# An antibody Fv against a DUF7668 domain-containing protein

The target is a DUF7668 domain-containing protein from Pseudomonadota: MQSMDCAAVDLVKHVVELLVAGEFDAAAQVASYSRLSAEDIAEAIRSYGCILINPPSHVWQELDVISVAIAAQPTWSVVCNLWTLEEGRSDLSLVCTIAMPAGIDGPSIEIDGIYVR

The starting Fv, with each chain numbered sequentially: VH: EVQLQESGPSLVKPSQTLSLTCSVTGDSITDEIWSWIRKFPGNKLEYMGYISYGGSAYYHPSLKSRISITRDTSKNQYYLQLNSVTTEDTATYYCASVSGDVWGAGTTVTVSS VL: DIVLTQSPATLSVTPGDSVSLSCRASQSLDKKVHWYQQKSHESPRLLIKYASTLLSGIPSRFSGSGSGTDFTLSINSVETEDFGMYFCQQWKKLPLTFGGGTKLEIK

Folding the sequences together gives this model.
Amino acid sequence: MQSMDCAAVDLVKHVVELLVAGEFDAAAQVASYSRLSAEDIAEAIRSYGCILINPPSHVWQELDVISVAIAAQPTWSVVCNLWTLEEGRSDLSLVCTIAMPAGIDGPSIEIDGIYVR
Amino acid sequence: EVQLQESGPSLVKPSQTLSLTCSVTGDSITDEIWSWIRKFPGNKLEYMGYISYGGSAYYHPSLKSRISITRDTSKNQYYLQLNSVTTEDTATYYCASVSGDVWGAGTTVTVSS
Amino acid sequence: DIVLTQSPATLSVTPGDSVSLSCRASQSLDKKVHWYQQKSHESPRLLIKYASTLLSGIPSRFSGSGSGTDFTLSINSVETEDFGMYFCQQWKKLPLTFGGGTKLEIK
Repeated sequence: MQSMDCAAVDLVKHVVELLVAGEFDAAAQVASYSRLSAEDIAEAIRSYGCILINPPSHVWQELDVISVAIAAQPTWSVVCNLWTLEEGRSDLSLVCTIAMPAGIDGPSIEIDGIYVR
Repeated sequence: EVQLQESGPSLVKPSQTLSLTCSVTGDSITDEIWSWIRKFPGNKLEYMGYISYGGSAYYHPSLKSRISITRDTSKNQYYLQLNSVTTEDTATYYCASVSGDVWGAGTTVTVSS
Repeated sequence: DIVLTQSPATLSVTPGDSVSLSCRASQSLDKKVHWYQQKSHESPRLLIKYASTLLSGIPSRFSGSGSGTDFTLSINSVETEDFGMYFCQQWKKLPLTFGGGTKLEIK
């Protein structure tokens, strides 16, 4: 198991909660860099065609995380399965990068993609 | 084979809390999403909410201030609590799988003085 | 909330007649509509998922069609066991909502 700071995990959780709520502009704005616009995020979710639901709480203890060893700051690549009313745990995943920059800014998140598998 | 059975009072006084139980057999309640649905006099159906795999719940926005859906995994049961009921809450209450494949028989609850 | 309007409210027919029940949505559902039957003193029974997919065990005289905002449940040659209420339900987004129902009754 990897160990990201609690604040970093909470940021991923917050982004997922925004996606579930359909707040795609807010989700894109939380990310300091997002390769997907709010419209791209919305279309990825719509084209998958299922209703997002909040993941069960244990998911946040079991995130698929890879530490980026050569980064200048503590950095992790995260894959978070999204959950749907139709399927439960789905093959649709949020892929993001979390960094802990030096100073008072706290963790940052980049949305790298939303894709199947 | 999955079976659902509602139980609870048939008569509740206004302002009280309506409490219902759904007993699930043939499946673990942690393996599916389970719903409460009610049918009013006049045949209007309302999807009230569900309880999900990890025990988190979703509630219809119109009921959010007074509804609670919970579960007890050791008893394989899930529950509906509806606070501050009025005569407008008189209905037949069903538990069902979220997919709609399996329904309980329903229990009629009358809210009256 | 997505509103589903079913028409007619009541349909009186003789066994053997063929009928169509309408469900109209306040916004596009693509094909995310399910149909239920509820006979007197019974629980709802799922008949059709996703506008046109007939569930196993449901008689072939039932069929569904439509996309977008207009959906139809058809019963070819109504049988006496078909009388009761019919509801559409949308699965496009939460809250899941039902139509007001159509009562199919014997003339």

Every structure and outcome here is a computer prediction, untested by experiment.

## Heavy CDR2 and the light-chain loops

We begin with heavy S52D + light D30R. Heavy Ser52 grazes the target's Ile53, while light Asp30 has no lasting contact. Computed binding is essentially unchanged, so the starting design remains the running best. Asp52 brushes the target's Ile53 and Asn54, Arg30 brushes its Ser47, and heavy Tyr53 gains contact with its Ile53 and Pro56. The new charges probably engage too loosely to matter.

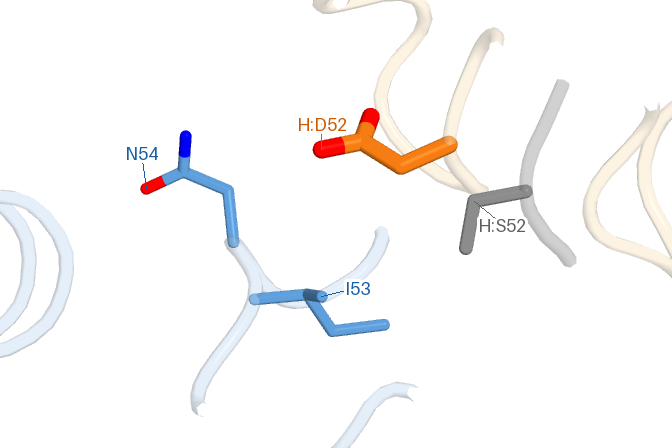
Heavy S52D beside the target's Ile53 and Asn54, with the old side chain gray, the new one orange and target residues blue. Only one of the repeated predictions is pictured each time, with dashes for its possible hydrogen bonds; the discussion ignores those that don't recur across predictions.

Next comes heavy Y53A + light Y50W. Heavy Tyr53 rests against the target's Trp83 and Gly88, hydrogen-bonding to the Gly88 backbone, and light Tyr50 skims its Glu86. The predicted effect is negative. Trp50 now leans on Glu86, but Ala53 only just reaches the target's Pro56. Losing the tyrosine's contacts may cost more than the tryptophan adds.

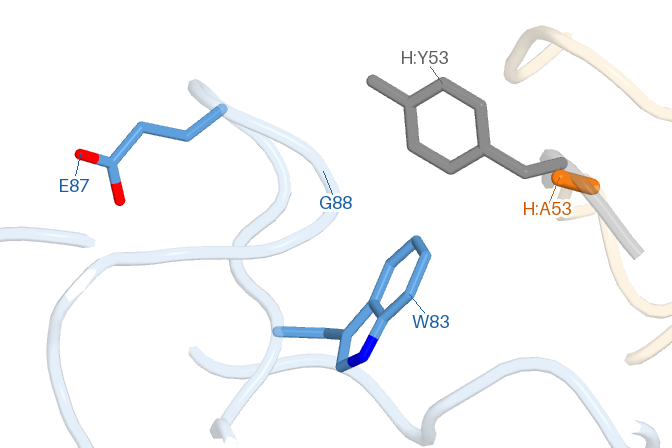
Heavy Y53A with the target's Trp83, Glu87 and Gly88.

Light W91R replaces a CDR3 tryptophan lying against the target's Leu85 and Glu86. Computed binding goes down. Arg91 merely grazes the target's Ile51 and Glu86, although heavy Tyr53 picks up its Ile53. Opposite charges do not guarantee a salt bridge, and the ring's flat surface is probably missed.

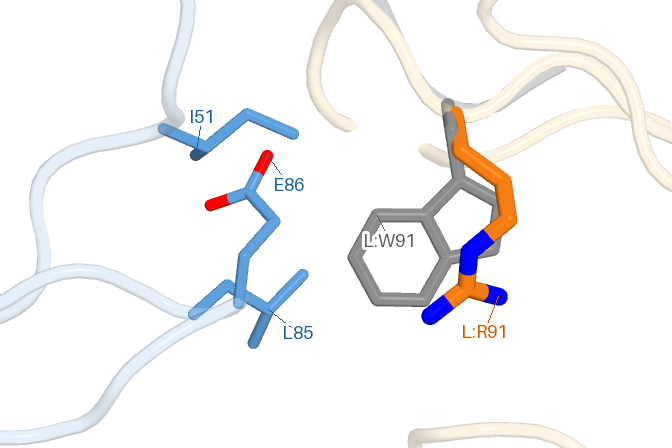
Light W91R with the target's Ile51, Leu85 and Glu86.

In the same loop, light L94F changes the leucine that sits on the target's Ile51. This variant is predicted to bind more weakly. Phe94 hardly reaches Ile51, suggesting that a rigid ring fits less well here. Heavy Tyr53 gains the target's Ile53 and heavy Tyr58 hydrogen-bonds to its Asn54, apparently without compensating.

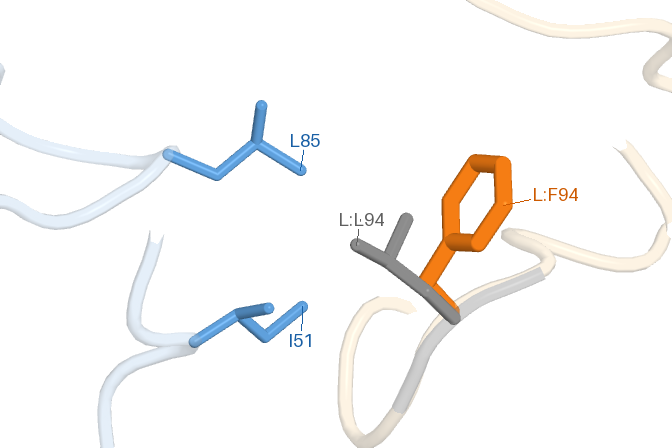
Light L94F with the target's Ile51 and Leu85.

Back in heavy CDR2, we try heavy Y50Q + G54L. Tyr50 presses on the target's Leu85, and Gly54 skims its Pro56. Computed binding drops sharply, and the Fv cannot be placed reliably. Glutamine may be a poor partner for Leu85, or leucine may crowd a spot that suits glycine.

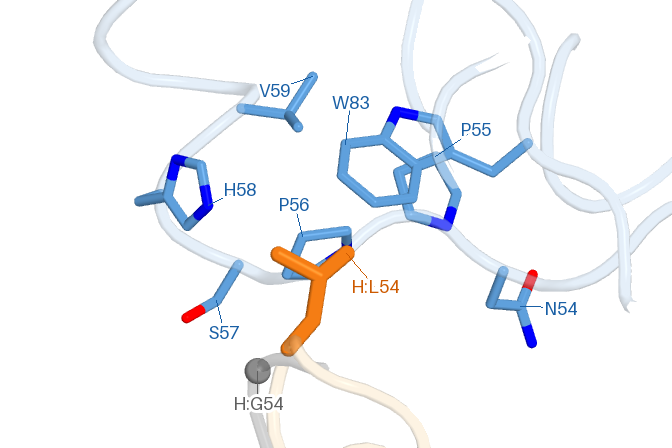
Heavy G54L, laid onto the earlier design's pose, near the target's Asn54, Pro55, Pro56 and Trp83.

Now consider light K32L + L96G. Lys32, in CDR1, touches the target's Gly49 and hydrogen-bonds to its backbone, while Leu96, in CDR3, meets its Leu85. The predicted effect is strongly negative, with no trustworthy binding position. Leucine's side chain cannot donate that bond and glycine offers Leu85 no side chain, so either edit could be responsible.

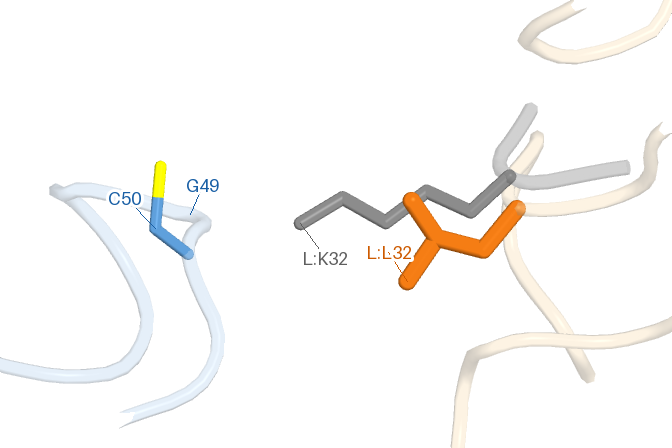
Light K32L, laid onto the earlier design's pose, beside the target's Gly49 and Cys50.

## Heavy positions 52 and 53

Heavy S52D + Y53L edits both the serine grazing the target's Ile53 and the tyrosine on its Trp83 and Gly88. The variant is predicted to bind more tightly and becomes the running best. Asp52 nestles against the target's Ile53 and Asn54, hydrogen-bonding to the asparagine's backbone and side chain. Leu53 fits against the target's Ile53, Pro56 and Trp83. Heavy Gly54 gains backbone-to-backbone hydrogen bonds with Asn54 and Pro55, and heavy Ile33 reaches the target's Ile53.

The aspartate made no such bonds earlier, with tyrosine next door. Perhaps leucine lets the loop settle closer, although neither edit is tested alone.

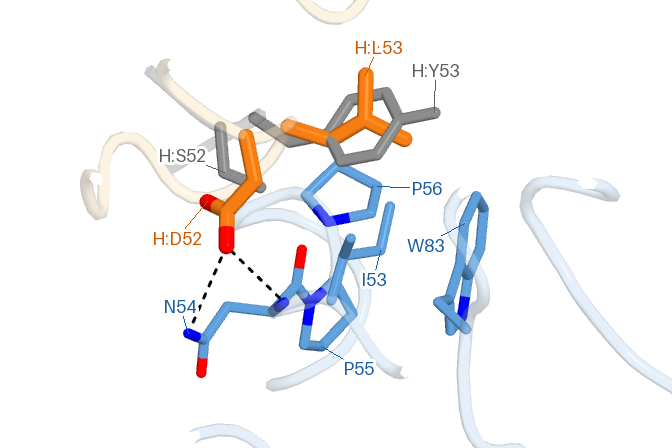
Heavy S52D + Y53L, with the old binder laid onto the new pose, against the target's Ile53, Asn54, Pro55, Pro56 and Trp83.

Heavy D52T + L53Q then replaces the aspartate bonded to the target's Asn54 and the leucine on its Ile53, Pro56 and Trp83. Computed binding falls steeply. Thr52 only brushes the target's Ile53, and Gln53 its Trp83 and Gly88. Light Lys32 regains contact with Gly49, but heavy Gly54 loses its backbone bonds and heavy Ile33 its new contact. These polar substitutes seem unable to hold the loop in place.

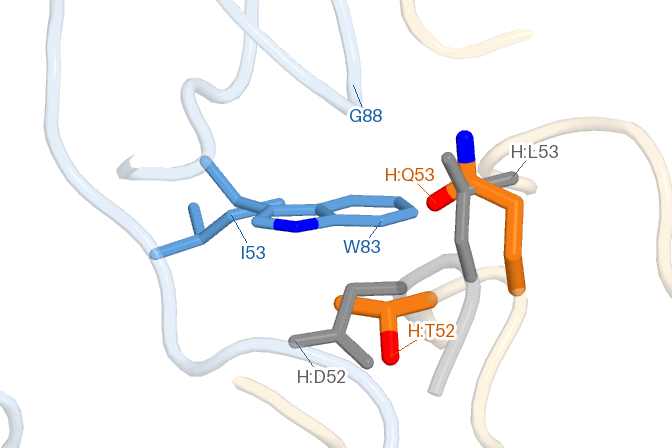
Heavy D52T + L53Q, with the old binder laid onto the new pose, near the target's Ile53, Trp83 and Gly88.

## Light CDR3 and heavy CDR2

Light W91F returns to the tryptophan on the target's Leu85 and Glu86. The predicted effect is positive, and Phe91 joins the running best. It keeps the Glu86 contact but no longer rests on Leu85, so contacts alone do not explain the gain. A smaller ring may simply fit more comfortably.

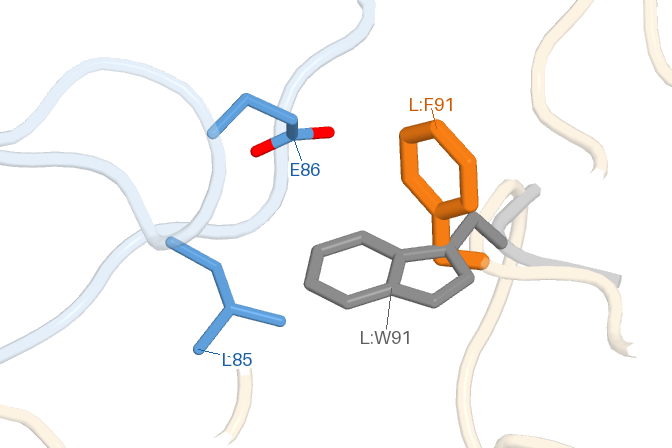
Light W91F with the target's Leu85 and Glu86.

In heavy S56N + light L96P, the serine hydrogen-bonds to the target's Asn54, and the leucine now only skims its Ile51 and Leu85. The pair is predicted to bind far more weakly, leaving the arrangement of the complex uncertain. Proline could distort light CDR3, though the asparagine may share the blame.

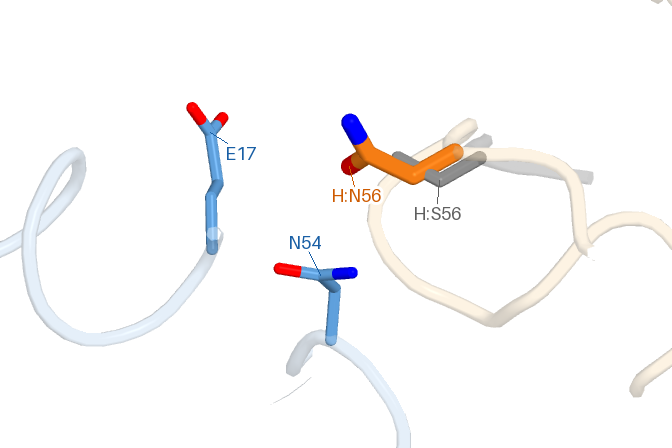
Heavy S56N with the target's Glu17 and Asn54.

Heavy L53G + light F91Y alters the leucine on the target's Ile53, Pro56 and Trp83, along with the ring on its Glu86. Computed binding goes down a long way, and no dependable complex emerges. Glycine removes a hydrophobic anchor and loosens the loop, a plausible cause, but tyrosine's added hydroxyl could also interfere.

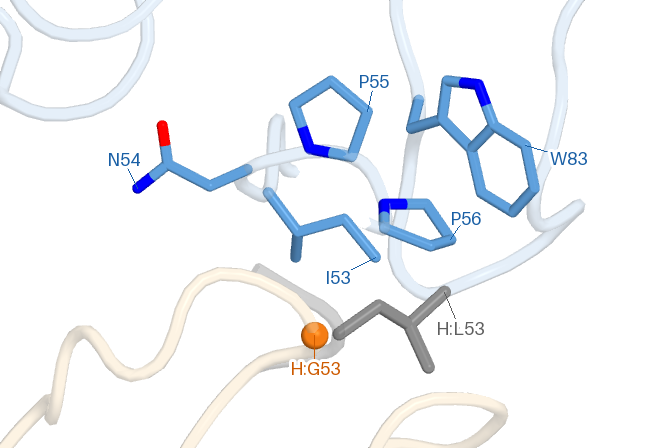
Heavy L53G with the target's Ile53, Asn54, Pro55, Pro56 and Trp83.

## Around the target's Leu85 and Asn54

Take heavy I33V + S56M. Ile33, in CDR1, touches the target's Ile53 and Leu85, and Ser56 bonds to its Asn54. Computed binding goes up, and both edits enter the running best. Val33 keeps only Leu85, Met56 lies against Asn54 in place of the hydrogen bond, and light Lys32 gains contact with the target's Glu86. Methionine's larger surface or valine's smaller bulk might help; we cannot separate them.

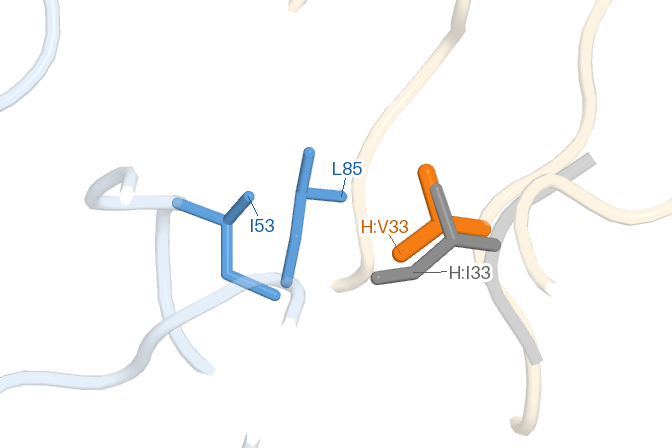
Heavy I33V with the target's Ile53 and Leu85.

Heavy V98A trims the CDR3 valine that meets the target's Leu85. The predicted effect is about neutral, and we keep valine. Ala98 scarcely reaches Leu85, heavy Tyr50 loses its contact there, and light Lys32 loses Glu86. The contacts do not explain why this costs so little.

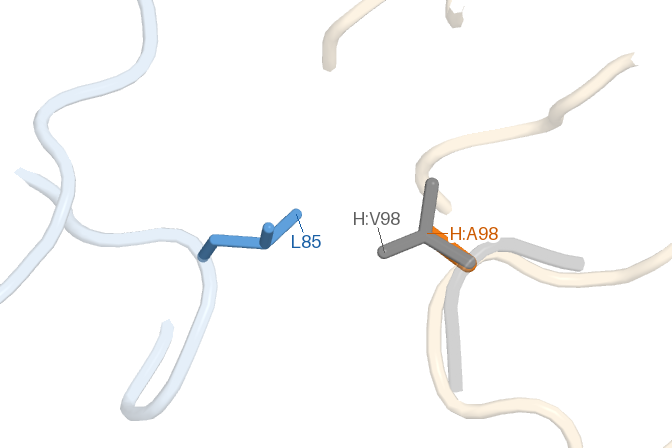
Heavy V98A beside the target's Leu85.

With heavy Y50N + light K92R, we edit the tyrosine on the target's Leu85 and a CDR3 lysine grazing its Ile51. The result is predicted to bind more weakly. Asn50 makes no persistent contact, while Arg92 grazes Ile51 as before. Heavy Val33 gains the target's Ile53, and light Lys32 loses its Glu86. The missing aromatic ring is the likelier cause.

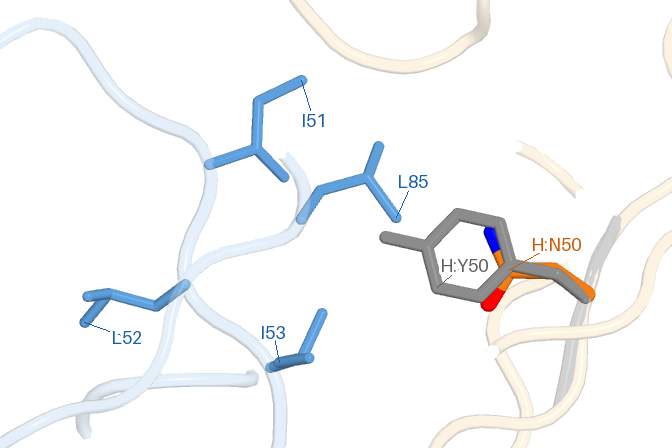
Heavy Y50N with the target's Ile51, Leu52, Ile53 and Leu85.

Heavy V33F enlarges the valine resting on the target's Leu85. The predicted effect is severely negative, and the model finds no convincing placement. Since isoleucine and valine both fit, phenylalanine is probably too bulky.

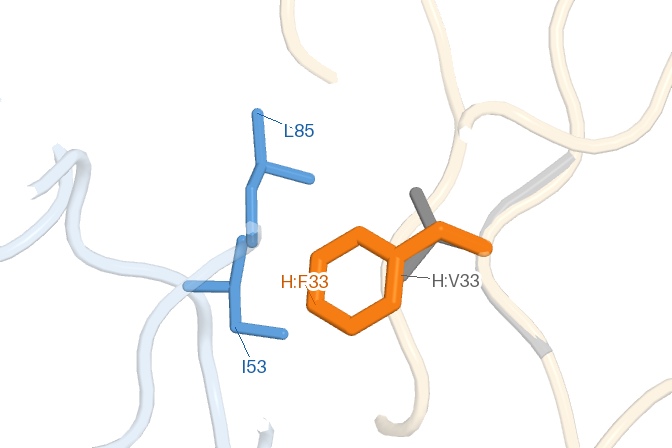
Heavy V33F, laid onto the earlier design's pose, beside the target's Ile53 and Leu85.

## Heavy CDR2 and the contacts near Ile51

Heavy D52E + L53F lengthens the acid bonded to the target's Asn54 and enlarges the leucine on its Ile53, Pro56 and Trp83. Computed binding goes down sharply. Yet Glu52 keeps the aspartate's contacts, and Phe53 keeps the leucine's while adding the target's Gly88. What disappears is heavy Gly54's backbone bonding, along with light Lys32's contact with Glu86. Larger side chains may prop the loop away from the target.

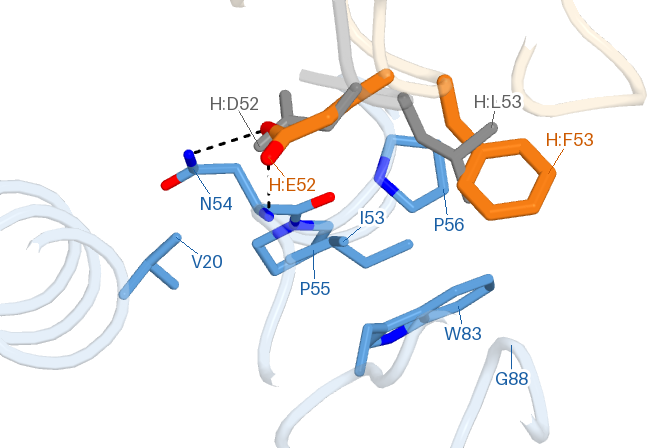
Heavy D52E + L53F with the target's Ile53, Asn54, Pro55, Pro56, Trp83 and Gly88.

Heavy Y50L + D52M replaces the tyrosine on the target's Leu85 and the aspartate bonded to its Asn54. This variant is predicted to bind much more weakly, with no reliable orientation. Methionine cannot reproduce the carboxylate's hydrogen bonds, and leucine may not fill the ring's space.

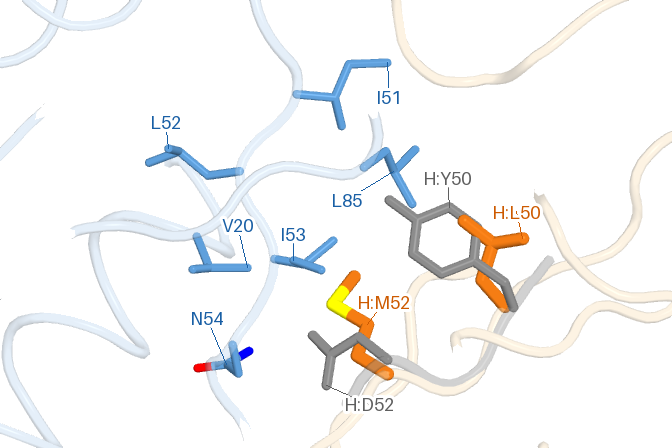
Heavy Y50L + D52M, laid onto the earlier design's pose, near the target's Ile51, Ile53, Asn54 and Leu85.

Light L94F + L96V edits two leucines by the target's Ile51, with Leu94 firmly against it and Leu96 at its edge. The predicted effect is strongly negative, and the contacts cannot be resolved with confidence. Phe94 was already unfavorable alone in the starting design, and the shorter, branched valine may further disturb the loop.

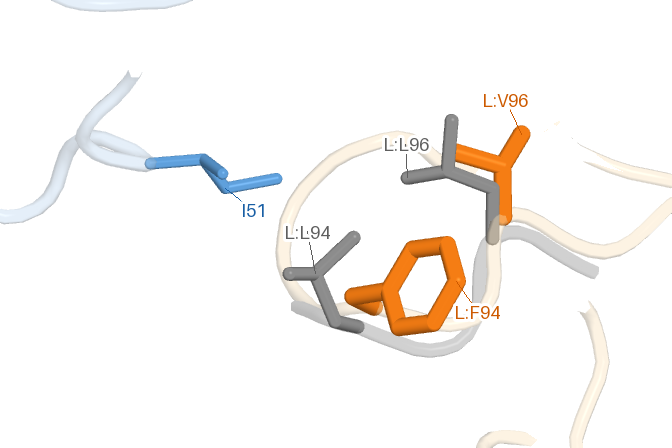
Light L94F + L96V beside the target's Ile51.

## What this target wants from a binder

The best design overall carries heavy I33V + S52D + Y53L + S56M and light W91F, and it is predicted, with a confidently modelled interface, to bind far more tightly than the start.

Its sequence is: VH: EVQLQESGPSLVKPSQTLSLTCSVTGDSITDEVWSWIRKFPGNKLEYMGYIDLGGMAYYHPSLKSRISITRDTSKNQYYLQLNSVTTEDTATYYCASVSGDVWGAGTTVTVSS VL: DIVLTQSPATLSVTPGDSVSLSCRASQSLDKKVHWYQQKSHESPRLLIKYASTLLSGIPSRFSGSGSGTDFTLSINSVETEDFGMYFCQQFKKLPLTFGGGTKLEIK

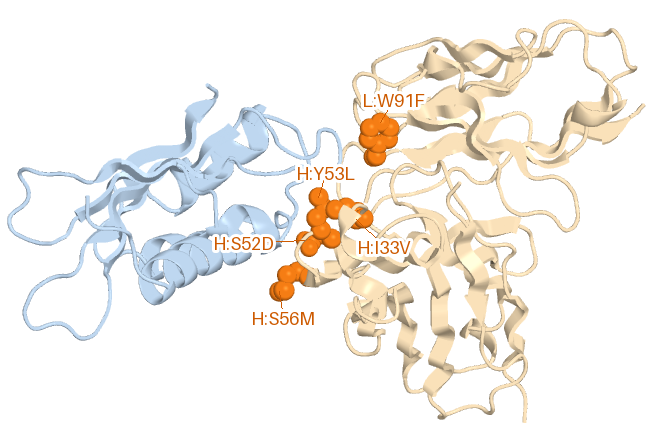
The whole final complex, with the target pale blue, the binder pale orange and side chains that differ from the start as orange spheres.

The predictions favor a closely fitted heavy CDR2. A short acid, Asp52, hydrogen-bonds to the target's Asn54, and a medium-sized hydrophobe, Leu53, covers its Ile53, Pro56 and Trp83. Heavy Gly54 bonds through its backbone to Asn54 and Pro55, with heavy Met56 lying against Asn54.

Around the target's Leu85, they favor a small branched residue at heavy 33 and tyrosine at heavy 50, while heavy 98 accepts valine or alanine. On the light chain, they favor Phe91 against the target's Glu86 and Leu94 against its Ile51. Light Lys32 bonds to the target's Gly49 backbone and forms a salt bridge with its Glu86.

They argue against phenylalanine at heavy 33 or light 94, arginine at light 91, and enlarging heavy 52 and 53 together. More tentatively, since these edits came in pairs, they discourage tiny or polar residues at heavy 53 and replacing heavy Tyr50, heavy Gly54, light Lys32 or light Leu96.